How can a small protein cover a strip of hydrophobic side chains while accommodating the charges along its edges? That was the problem posed by this mostly helical site on a hemerythrin-like domain-containing protein from Actinomycetes, where methionine, proline and aliphatic residues lay among lysines and carboxylates. All structures and binding effects described here were inferred by computation, and none was observed in an experiment.

Target sequence: MTGEPHHQTLRGALEREHREIDAGIEAFLAAPEDADAAEGLSTSFTALRRHIYLEEEFLFPPLRAQGLMAPVLVMLKEHGELWDALDEMDRATIDGMEPEALQHKLEHVLDLLDRHNAKEEPIVYAAAERLLAPDAAARLNDLVSTRSLPTGWVCERARTH

Starting minibinder, 63 residues: LRRKKPFTPAEKEALRRAGEEEDRLEREVIAVGGQDNISPELLDRAEAGVDHFADLYKAAALR

This is the structural model for those sequences.
């Protein structure tokens, strides 16, 4: 647990969440038989859904209002792909997915995350540093550490039911 | 904890040019008047522009 939240920028907090999510998935792939790694994978999935929620509800709207449209649309498309991949794995876990199939799906998710984060960090998070007022950035930074994913929330571009 | 080198002048110029193209695409996206009006072709071009900038940034950052 990091103990210095007040010295962390919004960008730093969001990028740290990217690293923590990646690390949990990577740790599971390195030791899939380890019960701690399985719990860490579940934690990473929950953290990823919450991270998407925070961005779509609190980060992207003010960026769109300031005219950042194309990068946000690309992020929304990719959020949908990630969300759908997580949903597929959650359903397949209930149905008893084979370990090799799970590994393949997780490697795909890490590839999606790598490409997504490589765009989001230097483009969207950099834009947020330019475009958000300092008090708005501070309020969102507080939400990153405190706000829970509401029950039933689904990201904007997830497939319809 | 990776330490990053400063971008070279050539890397900075390439990123500047890719950013100008992204700005042009951004104006096209805004001009359609709402995200529901964006054609699949325009979305693909926007995605390619974002990918291009990120590819240049990643290559420079990993050097």
């Amino acid at each position: 647990m990091t103990g210095e939240p007040h010295h962390q920028t919004l960008r730093g907090a969001l990028e740290r969440e990217h690293r923590e999510i990646d690390a949990g998935i990577e740790a599971f792939l390195a030791a899939p038989e380890d019960a701690d790694a399985a719990e860490g994978l579940s934690t990473s999935f929950t953290a990823l859904r919450r991270h998407i929620y925070l961005e779509e509800e609190f980060l992207f709207p003010p960026l769109r209002a300031q005219g950042l449209m194309a990068p946000v649309l690309v992020m929304l498309k990719e959020h949908g792909e990630l969300w759908d991949a997580l949903d597929e794995m959650d359903r397949a876990t209930i149905d008893g997915m084979e370990p090799e199939a799970l590994q393949h799906k997780l490697e795909h998710v890490l590839d999606l995350l790598d490409r997504h984060n490589a765009k989001e960090e230097p483009i969207v998070y950099a834009a947020a540093e330019r475009l958000l007022a300092p008090d708005a950035a501070a309020r969102l930074n507080d939400l990153v550490s405190t706000r829970s994913l509401p029950t039933g929330w689904v990201c904007e571009r997830a497939r319809t039911h | 904890l990776r330490r990053k080198k400063p971008f070279t002048p050539a890397e900075k110029e390439a990123l500047r040019r890719a950013g100008e193209e992204e700005d042009r695409l951004e104006r096209e996206v805004i001009a359609v008047g709402g995200q529901d009006n964006i054609s699949p072709e325009l979305l693909d071009r926007a995605e390619a522009g974002v990918d291009h900038f990120a590819d240049l940034y990643k290559a420079a950052a990993l050097r």

The binder met the target with two helices and the loop between them. Below, positions up to 63 belong to the binder, and all higher numbers belong to the target. Each round altered the reference, meaning the best design so far, and was judged against it.

Round 1 made the substitution F53N in helix 2, where the phenylalanine had rested against target I123. Predicted binding was essentially unchanged, and the starting design remained the reference. Asparagine still reached I123, suggesting that this contact did not require a ring. Elsewhere, some packing was gained while K58 lost its salt bridge to target D114.

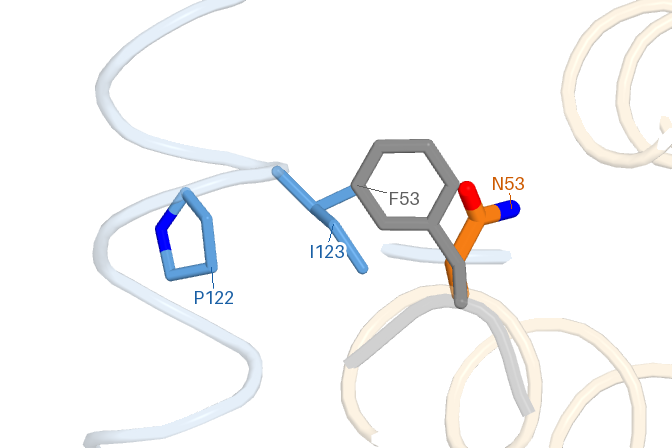
F53N near target P122 and I123, with the old side chain gray, the new one orange and target residues blue. Each close-up shows one of several predicted models, with close polar atoms joined by dashes; some don't hold up in repeat predictions, and the text doesn't count them.

Round 2 combined L43F and F53Y in helix 2. L43 had only grazed target L73, while F53 lay against I123. Predicted binding improved greatly, and both substitutions were carried forward. F43 spread across target L73, V74 and K77, Y53 kept the I123 contact, and V50 gained one with V74. The broader coverage by the F43 ring offered a plausible explanation, although neither substitution was tested alone.

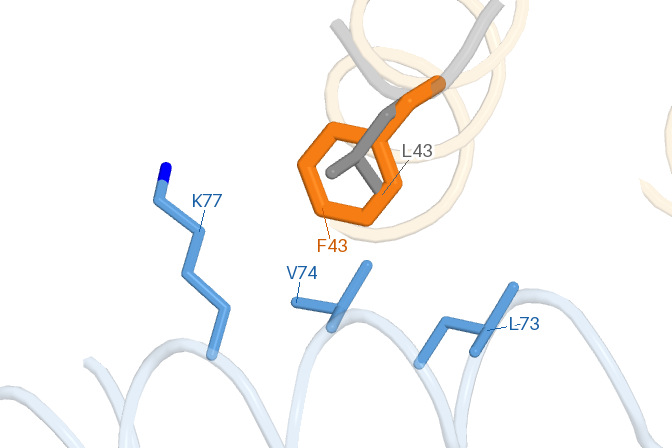
L43F beside target L73, V74 and K77.

Round 3 introduced A54P at a helix 2 alanine that sat against target K119. The result was a large reduction in predicted binding. The variant could not be placed reliably on the target. Proline lacks the amide hydrogen needed for helical hydrogen bonding, and it may also have crowded a space suited to a methyl group.

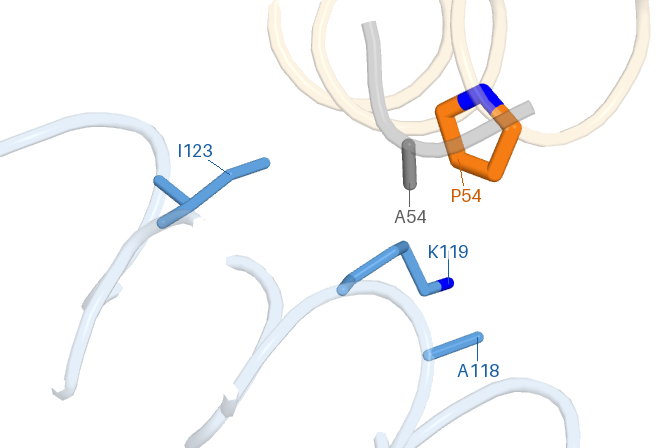
A54P with target A118, K119 and I123.

Round 4 paired L1F, at a terminus with no lasting target contact, with E47V in helix 2. E47 had touched target V74 and formed a salt bridge with K77, close to the negative E78. Predicted binding was sharply reduced. F1 found no steady partner, V47 kept only the V74 contact, and F43 lost touch with V74. Removing the salt bridge was a likely cost, though the pairing left this uncertain.

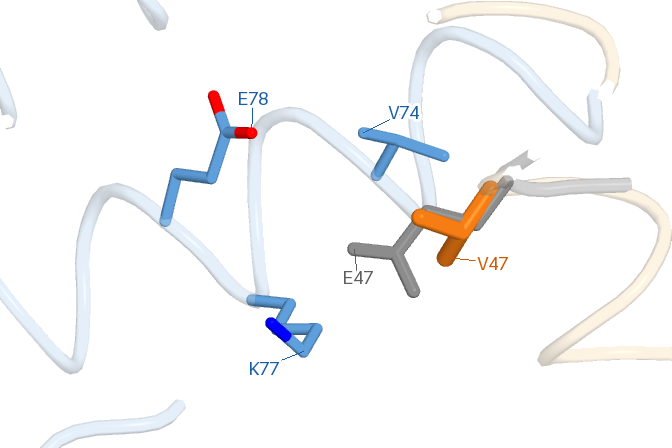
E47V near target V74, K77 and E78.

Round 5 tested A46I in helix 2, where alanine had just brushed target A70. This improved predicted binding, and the variant became the reference. Isoleucine settled against A70, probably filling space that the methyl group had left empty.

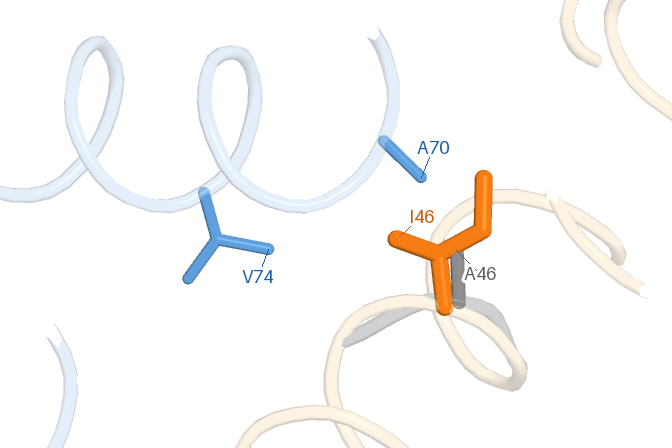
A46I alongside target A70 and V74.

Round 6 returned to the alanine against target K119 with A54Q. Predicted binding was greatly reduced, and no trustworthy bound arrangement emerged. Because glutamine is comfortable in helices, backbone disruption was an unlikely common explanation for A54P and A54Q. A shortage of room fitted both.

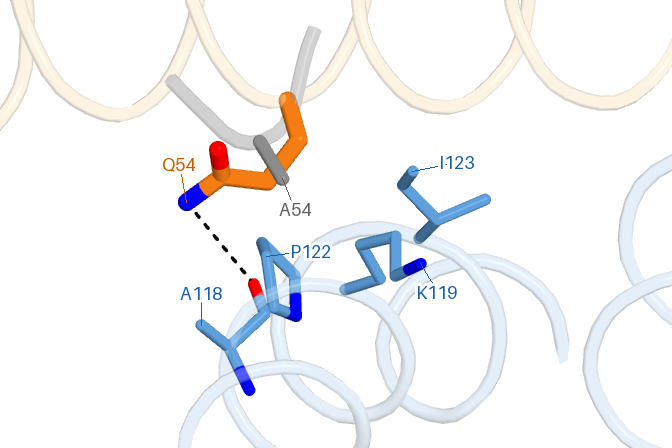
A54Q among target A118, K119, P122 and I123.

Round 7 made I38Y in the connecting loop and F43P in helix 2. I38 had lightly touched target L73, and F43 had covered L73, V74 and K77. A large reduction in predicted binding followed, with no dependable model of the complex. Proline removed the aromatic surface and may have distorted the helix, but the bulky tyrosine could also have contributed.

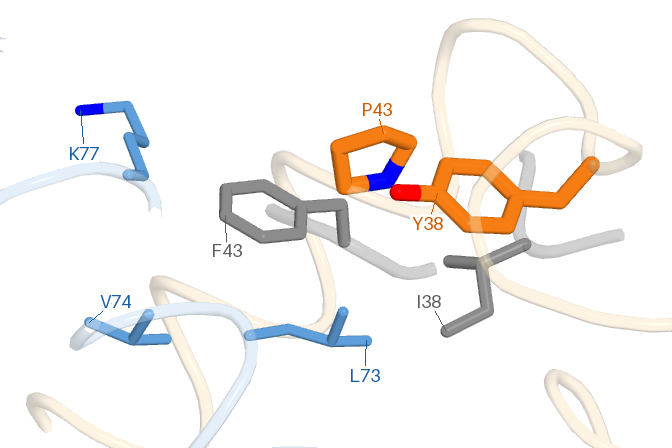
F43P and I38Y with target L73, V74 and K77.

Round 8 examined E47Q alone. In the reference, this glutamate paired with target K77 and lay near E78. Predicted binding was reduced. Glutamine contacted V74 and hydrogen-bonded to E78, but the salt bridge was gone. Since the side chains are nearly the same size, the comparison suggested that attraction to K77 was worth more than relief from the repulsion of E78.

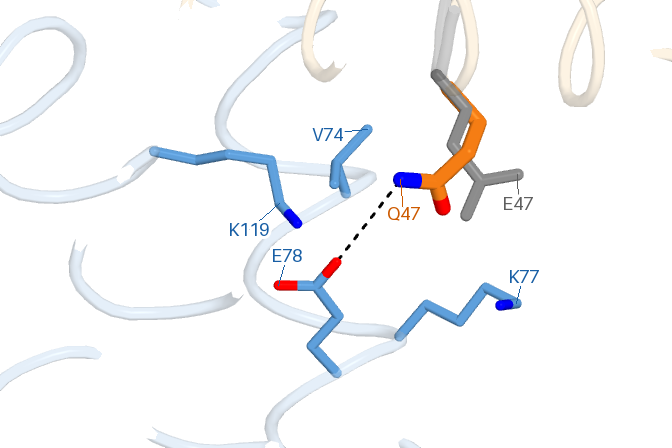
E47Q beside target V74, K77, E78 and K119.

Round 9 joined L1Y to V29M. L1 had no stable partner, whereas V29 in helix 1 leaned on target M69. Together they reduced predicted binding substantially. Y1 skimmed target E121 and M29 still met M69, but E26, F43 and V50 lost their respective contacts with L68, V74 and P71. The longer methionine may have nudged the binder out of position, although its effect was not isolated.

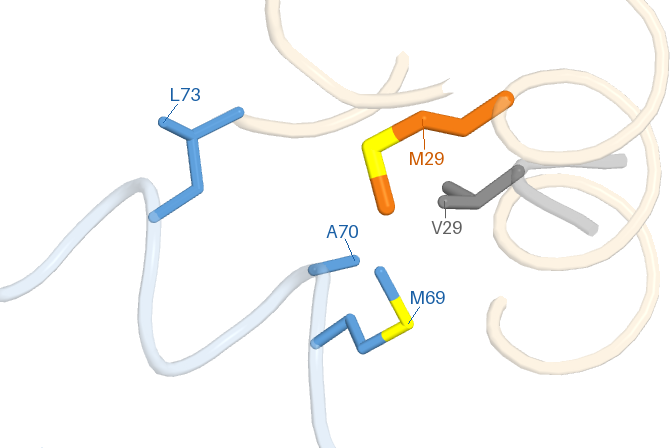
V29M near target M69, A70 and L73.

Round 10 altered neighbors with I46L and E47D. I46 had rested on target A70, and E47 had bridged to K77. Predicted binding was much reduced. L46 made only glancing contact with A70 and V74. D47 touched V74 and paired with K119 in place of K77, while remaining near E78. In helix 1, E26 lost target L68 and V29 lost M69. Even with charge and hydrophobicity conserved, reach or branching apparently mattered.

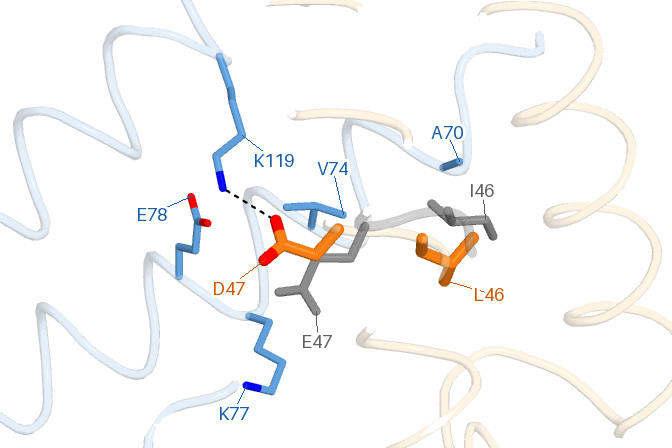
E47D and I46L with target A70, V74, K77, E78 and K119.

Round 11 combined I46L, again opposite target A70, with K58R, at a helix 2 lysine that formed a salt bridge with D114. The pair reduced predicted binding. Both new residues kept those partners, yet E26 again parted from L68 and V29 from M69. The recurrence hinted that leucine seated the binder differently, without excluding a cost from arginine.

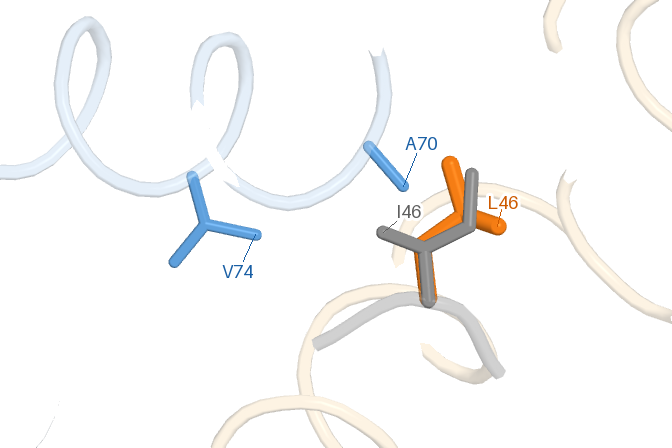
I46L next to target A70 and V74.

Round 12 made E26S in helix 1. The glutamate had lain across target L68, M69 and A70 and hydrogen-bonded to the backbone of M69 and A70. Predicted binding improved, so S26 entered the reference. Serine preserved the backbone hydrogen bonds and the packing against M69, while Q35 gained a hydrogen bond to target E156. A small hydroxyl probably satisfied the same backbone without the cost of stripping water from a carboxylate.

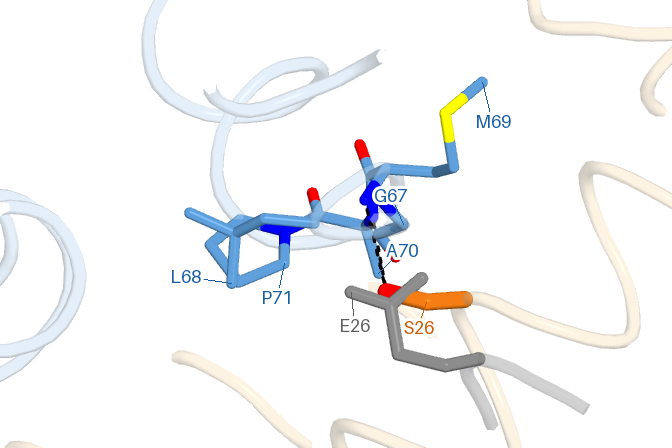
E26S with target G67, L68, M69, A70 and P71.

Round 13 brought together E22I in helix 1 and I38V in the loop. E22 had scarcely reached target A70 and P71, and I38 by now rested on L73. Predicted binding was improved, and both substitutions were kept. I22 lay against P71 and V38 retained L73. Binder D36 gained a salt bridge to target R157, albeit near the negative E156, while some packing elsewhere on L73 and P71 was lost. A nonpolar partner plausibly suited the proline ring, but the credit belonged to the pair.

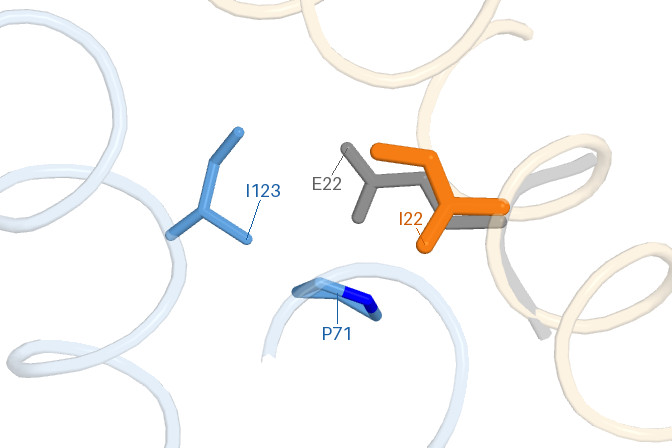
E22I near target P71 and I123.

Round 14 tried L62A at the end of helix 2, where leucine had no persistent contact with the target. Predicted binding stayed about the same, and the reference stood. Alanine likewise found no partner, as expected for a position outside the interface.

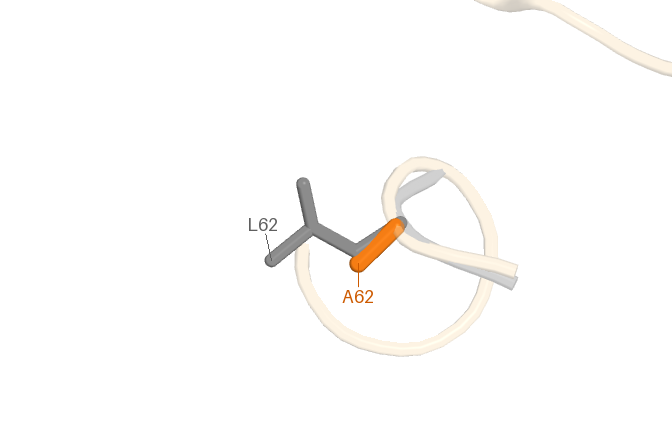
L62A, with no target residue close enough to be drawn.

Round 15 combined I22L and Q35I. I22 had contacted target P71, and Q35 in the loop had hydrogen-bonded to E156. These left predicted binding largely unchanged, and neither was retained. L22 switched to target I123, while I35 exchanged the hydrogen bond for packing against R64 and L73. Gains and losses may have cancelled.

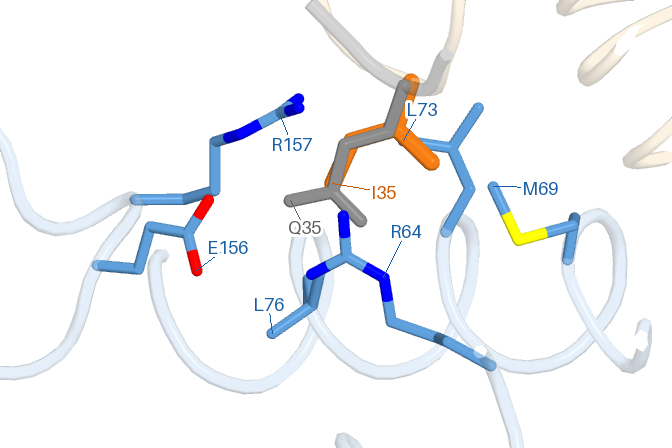
Q35I among target R64, M69, L73, L76, E156 and R157.

Round 16 placed I30Y in helix 1, where isoleucine had lain against target M69. There was no appreciable change in predicted binding, so I30 stayed. Tyrosine kept M69, reached G67 and hydrogen-bonded to the backbone of R64. However, D36 lost its salt bridge to R157 and V38 left L73, perhaps offsetting the added contacts.

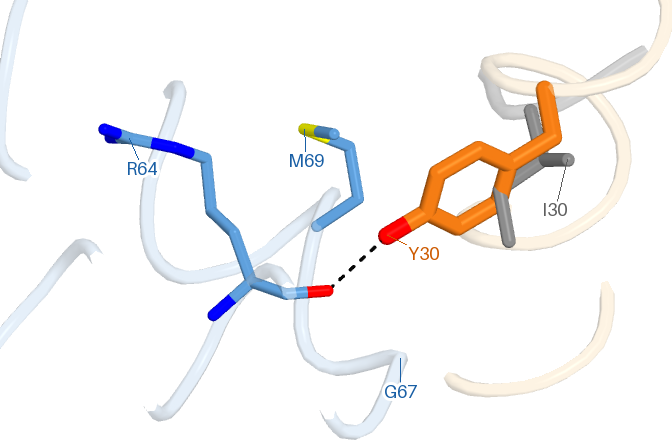
I30Y beside target R64, G67 and M69.

The best design overall was the reference from round 13, carrying E22I, E26S, I38V, L43F, A46I and F53Y. Its predicted binding was greatly improved over the start, and its interface was modelled with confidence.

Its sequence: LRRKKPFTPAEKEALRRAGEEIDRLSREVIAVGGQDNVSPELFDRIEAGVDHYADLYKAAALR

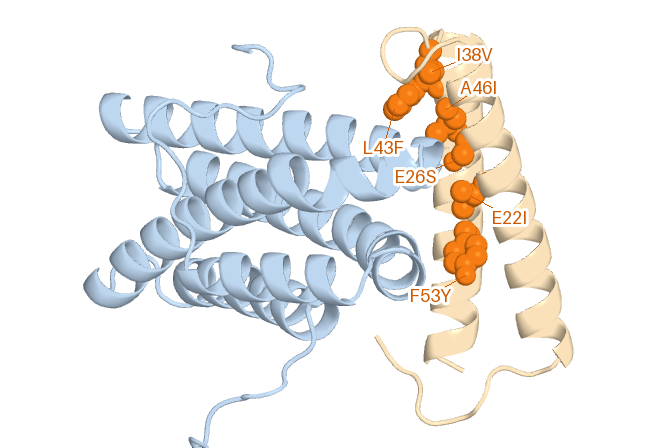
The whole final complex, with the target pale blue, the binder pale orange and side chains that differ from the start as orange spheres.

The predictions favored a binder that covered the target's hydrophobic strip with closely fitted side chains: I22 on P71, V29 and I30 on M69, V38 and aromatic F43 on L73, beta-branched I46 on A70, and V50 on V74. Y53 and Y57 extended this surface to target I123 and P122. Among polar groups, they favored a small hydrogen-bonding residue at 26 for the backbone of M69 and A70, and a glutamate at 47 to reach K77. Binder D36 and D51 added salt bridges to R157 and K119, though neither position was varied.

Positions 30, 35, 53 and 62 tolerated the alternatives tried. The predictions argued against enlarging A54 or neutralizing E47. Less certainly, because the evidence came from paired substitutions, they also disfavored aspartate or valine at 47, leucine at 46, methionine at 29, and proline at 43 together with tyrosine at 38.